The target is an ACT domain-containing protein from Nitriliruptoria.

Target sequence: MEVMLRCELPDRPGALALLAGAVSHAGGDIQAVDVVETAGGRALDDLVVVVEPAALQGLVDRLRSTEEIQLVHAGPSRGHPGDAIGRFAISLEALLTGAMTPEGAAIALVGGLLRADGVELASPATAPRQGSKVLLLGFDHRLLVARRAYRFTDTERARAAAIVAVCLAARGRGQSASSSE

Starting binder sequence: SDDFIFKDFEKLFKVIERLAPELGVEVLIAILNLFSELFPSYNGHYSYFVQVFKEFFEFFIEEEYDDQ

Backbone model:
């Protein structure tokens, strides 16, 4: 089975090797590593791991018992980080060529980049409250709402805001083109 | 490996290059800012894409000054 593990570890030589060793020893085969952020001498990494279903709990237990590694989340993989980046590039191209609406692109790009459980546009009157697992971004007079089972980091919020900025800039271009006709 | 990542971004880059006059400066700046937010997570090959987008941005700046 393919799982995604989010781990926090020291941002120093050998820390990732320690994590990789712990995963391998527990029967996990690391397919990909994505560095989500580095701050304050800590790194937050996403690993895509193939492991036998029967060994999954042993893998989780080993990571939780490994000193200096904090397991933030373990769940079903939504694909490799490389595949997610490829889908991101395709969706951004679709936005820029007009094959996807700015609204649809914002949902797809934010959802894919953040591995969100759901992304939707909501009116401010019906939107959920801001929280560590609920990200709200202004989208004109609406809110883009992203939900996930684990906290969004400030880095992830900044990236999502940058995506929305591209989508809104592209929407303004389309509006200008319509007006000039 | 990361080879398929470069193929998808290479295609996207060629589309941006082709569409740049139609996209306009505001969209291109937003794309550059987006990639600047992404690159700490994807060090290495993303430096190439940042440099190419900076060259496009510098091109637009130069044209504005020339039109003054």
């Amino acid at each position: 089975m393919e799982v995604m593990l989010r781990c926090e570890l020291p941002d120093r030589p050998g820390a990732l090797a320690l994590l990789a060793g712990a995963v391998s020893h527990a029967g996990g085969d690391i397919q990909a590593v994505d560095v989500v952020e580095t701050a304050g001498g800590r790194a937050l990494d996403d690993l895509v791991v193939v492991v036998e279903p029967a060994a999954l709990q042993g893998l989780v237990d080993r990571l939780r018992s490994t000193e200096e590694i904090q397991l933030v989340h373990a769940g079903p993989s939504r694909g490799h980080p490389g595949d997610a980046i490829g889908r991101f590039a395709i969706s951004l191209e679709a936005l820029l060529t007009g094959a996807m609406t700015p609204e649809g692109a914002a949902i797809a790009l934010v959802g894919g980049l953040l591995r969100a459980d759901g992304v939707e546009l909501a009116s401010p009157a019906t939107a959920p409250r801001q929280g560590s697992k609920v990200l709200l971004l202004g989208f004109d007079h609406r809110l883009l709402v992203a939900r996930r089972a684990y906290r969004f980091t400030d880095t992830e919020r900044a990236r999502a805001a940058a995506i929305v900025a591209v989508c809104l800039a592209a929407r303004g271009r389309g509006q200008s083109a319509s007006s000039s006709e | 490996s990361d080879d398929f990542i470069f193929k998808d971004f290479e295609k996207l880059f060629k589309v941006i290059e082709r569409l740049a006059p139609e996209l306009g400066v505001e969209v291109l700046i937003a794309i550059l800012n987006l990639f600047s937010e992404l690159f700490p997570s994807y060090n290495g090959h993303y430096s190439y894409f940042v440099q190419v987008f900076k060259e496009f941005f510098e091109f637009f700046i130069e044209e504005e000054y020339d039109d003054q």

All structures and binding effects described here were computed, and none should be taken as an experimental measurement.

## Step 1: D8A

D8A was strongly favored by the calculation and became the current lead. In the binder's first helix, D8 had lain against target G86, and alanine kept that contact. Glycine leaves the surface of a helix open to close approach, so a small methyl group probably fitted better than a carboxylate that needs water around it. Nearby, binder F4 moved from target G82 onto G86 and I90, and binder K11 settled against target E93.

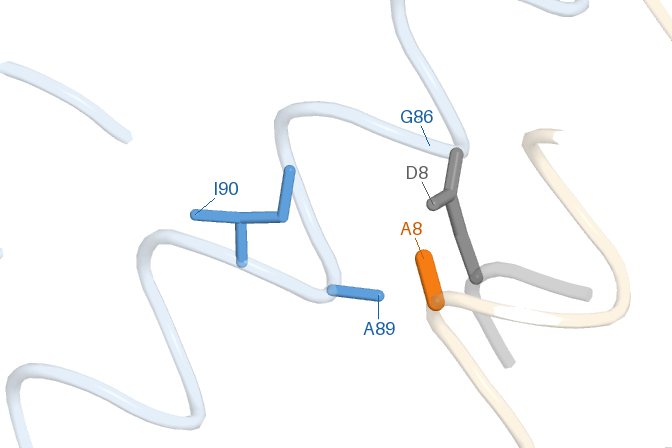
D8A beside target G86, A89 and I90, with the old side chain in gray, the new one in orange and target residues in blue. In every panel, a dashed line is a polar contact in that particular model; the discussion ignores those that don't recur across predictions.

## Step 2: E22K+F35I

E22K+F35I gave a much poorer predicted binder than the current lead. F35, in the binder's second helix, had rested on target F88 and L92, whereas the shorter isoleucine made no lasting contact. Binder E22 had only grazed target R173, and lysine lost even that. Binder F4 also slid toward target H80 and G82. The lost aromatic packing seemed the likelier cause, although a positive charge near R173 could have contributed.

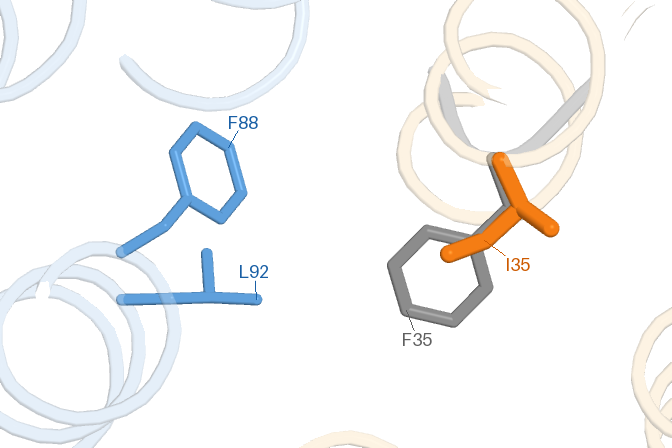
F35I with target F88 and L92.

## Step 3: P21K+S41N

With P21K+S41N, predicted binding was essentially unchanged, and the pair was not kept. Neither binder position, 21 in the first helix or 41 in the loop after the second, engaged the target before or after. Binder V15 picked up a contact with target T97, to no evident benefit.

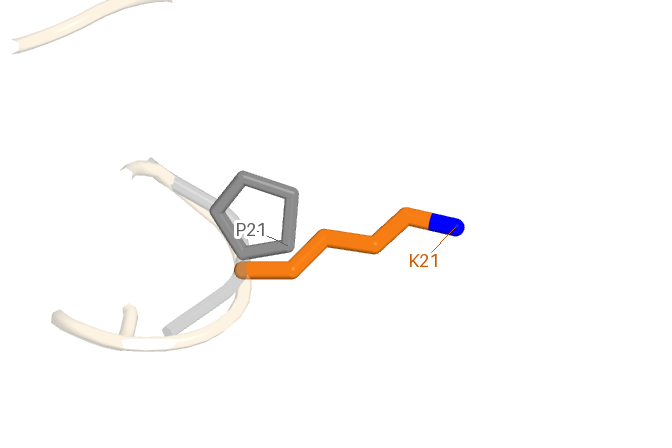
P21K, with no target residue near enough to be drawn.

## Step 4: L38Q+H45K

The calculation disfavored L38Q+H45K. In the binder's second helix, L38 had reached target F88, L113 and R159. Glutamine instead lay against A158, R159 and A162 and formed a backbone hydrogen bond with R159, while binder E37 lost its own bond to that arginine and its contact with A162. Binder F39 moved onto L113, and position 45, in the third helix, stayed clear of the target. A polar amide was probably a poor replacement for leucine at this greasy patch.

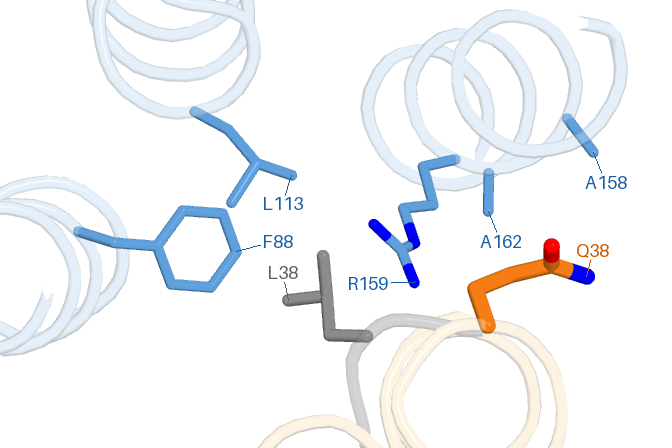
L38Q among target F88, L113, A158, R159 and A162.

## Step 5: F4E

F4E left predicted binding about where it had been and was not carried forward. Near the start of the binder's first helix, F4 had covered target G86 and I90, while glutamate found no stable partner. That a whole ring could go at so little cost suggested that this edge of the interface contributed little.

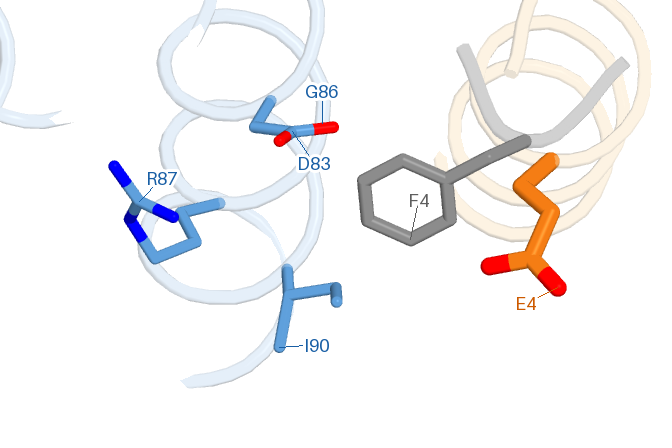
F4E near target D83, G86, R87 and I90.

## Step 6: F9I

F9I was predicted to diminish binding. From the binder's first helix, F9 had spread across target I85, F88 and A89. Isoleucine only brushed I85 and A89 and no longer reached F88. Since both side chains are hydrophobic, the difference presumably came from the length and broad face of the ring.

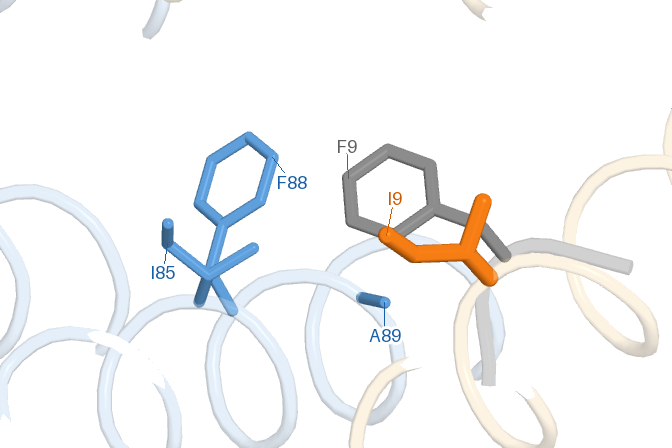
F9I against target I85, F88 and A89.

## Step 7: L38Q

On its own, L38Q also made a poorer predicted binder. This time the binder's glutamine retained target L113 but gave up F88 and R159. The substitution was therefore enough to cause a setback without H45K. Although glutamine sat differently in the two models, both lacked its contact with F88, which pointed to nonpolar packing as the thing leucine supplied.

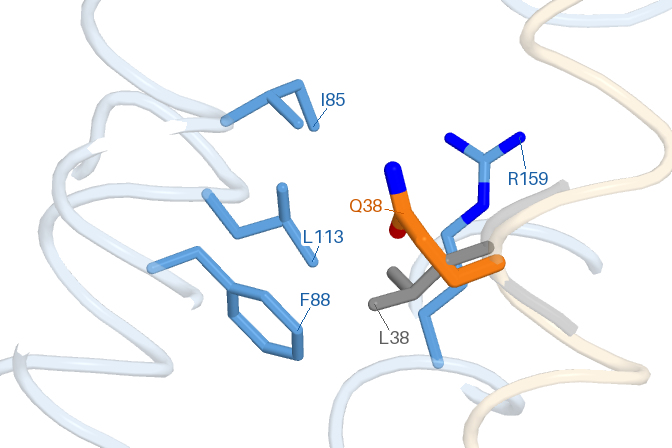
L38Q with target I85, F88, L113 and R159.

## Step 8: L23N

L23N was heavily disfavored by the calculation. Binder L23, toward the end of the first helix, had sat against target L96, and asparagine touched R173 instead. Binder V15 again gained target T97, without rescuing the design. Leucine probably helped close off this end of the hydrophobic interface, something a short polar side chain could not do.

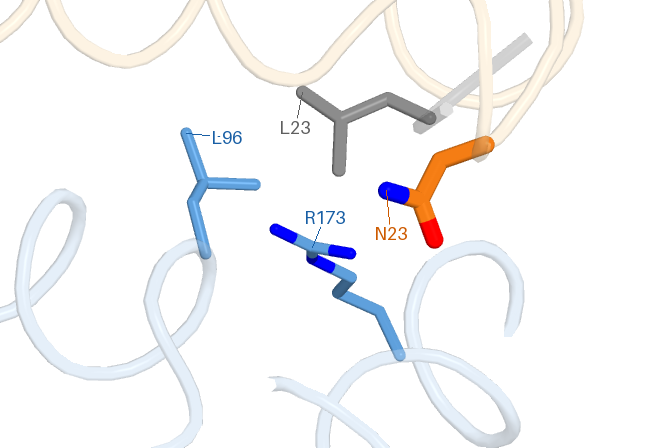
L23N with target L96 and R173.

## Step 9: K11L+E22R

A large loss of binding was predicted for K11L+E22R, and the binder shifted on the target. Binder K11 had lain along target E93 and formed a salt bridge with it, whereas leucine touched A89. Arginine at binder position 22 lost the faint contact with target R173.

In the altered pose, binder R18 took over the salt bridge to E93, and binder A8 and L12 met target I85 and F88, while binder F4 and I5 lost their contacts. Removing the lysine may have loosened the register of the first helix, but the two substitutions could not be separated here.

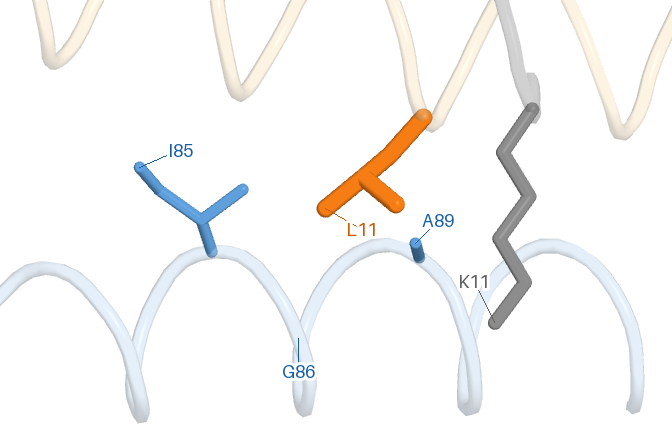
K11L with target I85, G86 and A89, the old binder superimposed on the new pose.

## Step 10: A30P+Y42N

The calculation was indifferent to A30P+Y42N, so the current lead stood. In the binder's second helix, proline kept the contact A30 had made with target V166 and added A165. In the loop, binder Y42 had touched target V35 and E37 and hydrogen-bonded to the backbone of V36, and asparagine did none of this. Either those loop contacts were worth little, or the extra packing from proline offset their loss.

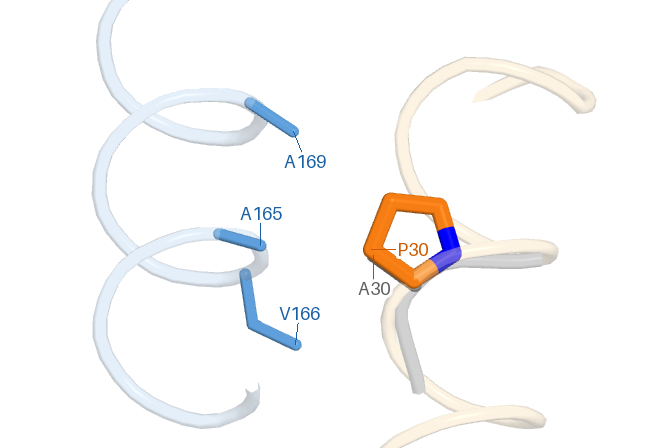
A30P facing target A165, V166 and A169.

## Step 11: E37D

E37D produced a poorer predicted binder despite conserving the charge. Binder E37, late in the second helix, had made a backbone hydrogen bond with target R159 and leaned on both R159 and A162. Aspartate preserved the bond but not the packing, and a new contact between binder V15 and target T97 did not compensate. Glutamate's extra methylene apparently mattered for its reach.

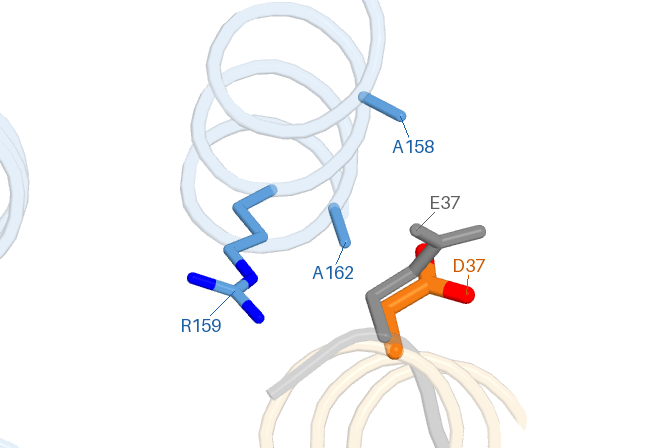
E37D beside target A158, R159 and A162.

## Step 12: F9T+F35A

F9T+F35A was predicted to diminish binding sharply. Threonine at binder position 9 just skimmed target A89, losing I85 and F88, and alanine at position 35 reached neither F88 nor L92. The two phenylalanines had converged on target F88 from different helices, so shrinking both probably hollowed out the middle of the interface. This agreed with steps 2 and 6, though it did not show how the cost was divided.

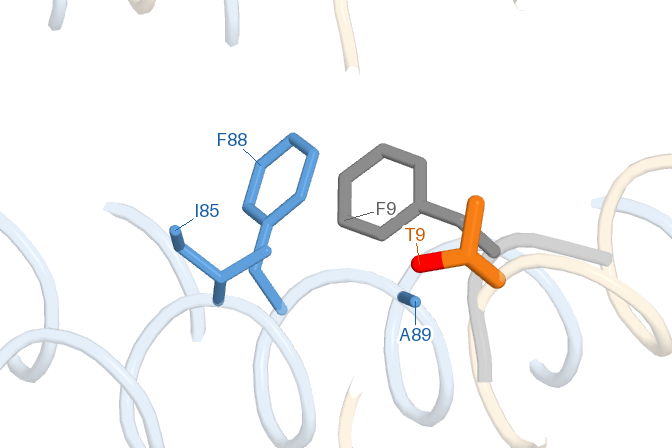
F9T with target I85, F88 and A89.

## Step 13: E22W+E37D

The calculation strongly disfavored E22W+E37D. Binder D37 again kept the bond to target R159 without glutamate's packing. Tryptophan at position 22 gained a backbone hydrogen bond with target R173 and contacts with S176 and A177, but its neighbor, binder L23, came off target L96. Because E37D alone had been less damaging, the tryptophan probably added to the penalty, perhaps by displacing the leucine that had proved sensitive in step 8.

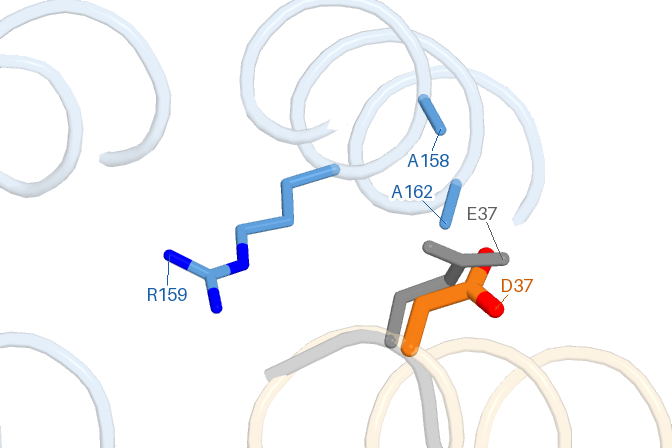
E37D with target A158, R159 and A162.

## Step 14: N43R+F49Y

N43R+F49Y was predicted to boost binding and became the current lead, with D8A retained. In the binder's loop, N43 had scarcely reached the target strand carrying D34 and V35. The longer arginine formed a salt bridge with D34 and a hydrogen bond to the backbone of V35, although it also came close to the like charge of target R159. Binder Y42 gained a hydrogen bond to R159, and binder V15 met target T97.

Position 49, in the third helix, stayed off the target as either residue. The arginine was thus the more plausible source of the gain, but it was never tested alone.

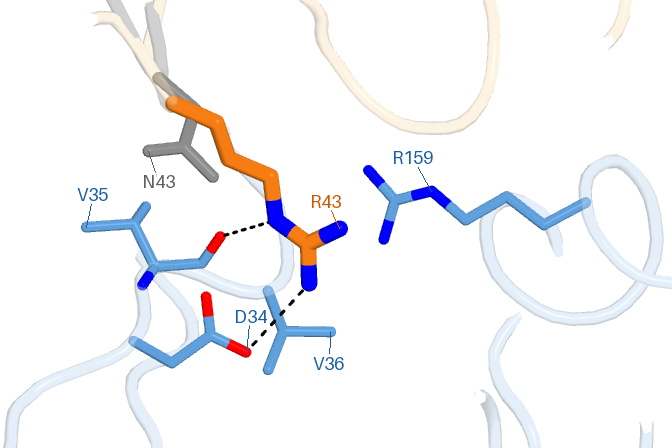
N43R with target D34, V35, V36 and R159.

## Step 15: K11Q

K11Q was a far poorer predicted binder than the current lead and was dropped. The binder's glutamine still lay against target E93, but a neutral hydrogen bond replaced the salt bridge. Farther away, binder F9 lost target F88, binder E37 lost target A162, and binder Y42 lost target V35. Together with step 9, this suggested that the positive charge at position 11 helped seat the whole binder.

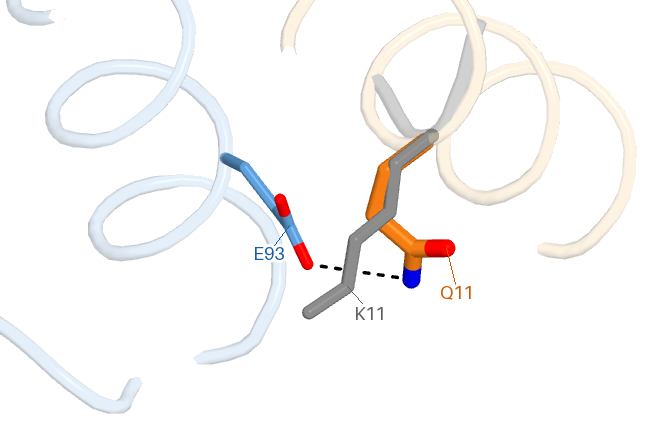
K11Q beside target E93.

## The resulting design

The best design was the one from step 14, which carried D8A+N43R+F49Y. It was a much better predicted binder than the starting sequence, and its interface was modelled with confidence.

Final binder sequence: SDDFIFKAFEKLFKVIERLAPELGVEVLIAILNLFSELFPSYRGHYSYYVQVFKEFFEFFIEEEYDDQ

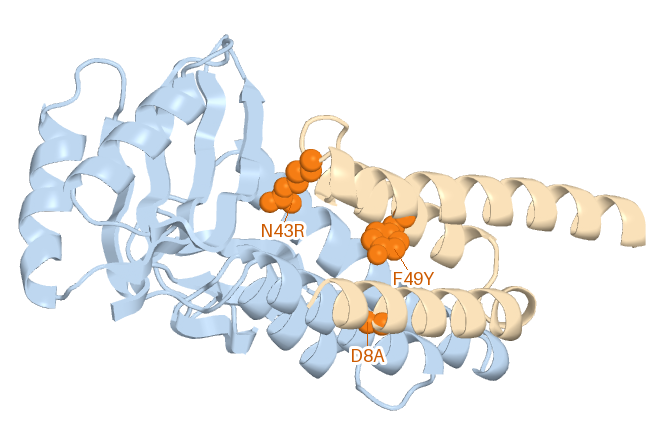
The whole final complex, with the target in pale blue, the binder in pale orange and the side chains that differ from the start as orange spheres.

## What the target wants

The predictions favored a well-filled hydrophobic interface against the target's helices. That meant phenylalanine at binder position 9, and probably at 35, around target F88, with leucine at 38 against F88 and L113 and leucine at 23 against L96. Binder L12, I16, I31 and L34 also lined this surface, but were never varied. Opposite target G86, a small alanine at position 8 was much preferred to aspartate.

Around that core, the calculations favored lysine at binder position 11 for target E93, full-length glutamate at 37 for target R159 and A162, and probably arginine at 43 for target D34. Substitutions at binder positions 4, 21 and 41, and at 30 and 42 together, made little difference. The changes to avoid were smaller or polar side chains at the core positions, loss of the charge at 11 and shortening of the acid at 37. Replacing binder E22 also warranted caution, since every such design was strongly disfavored, though each carried another substitution as well.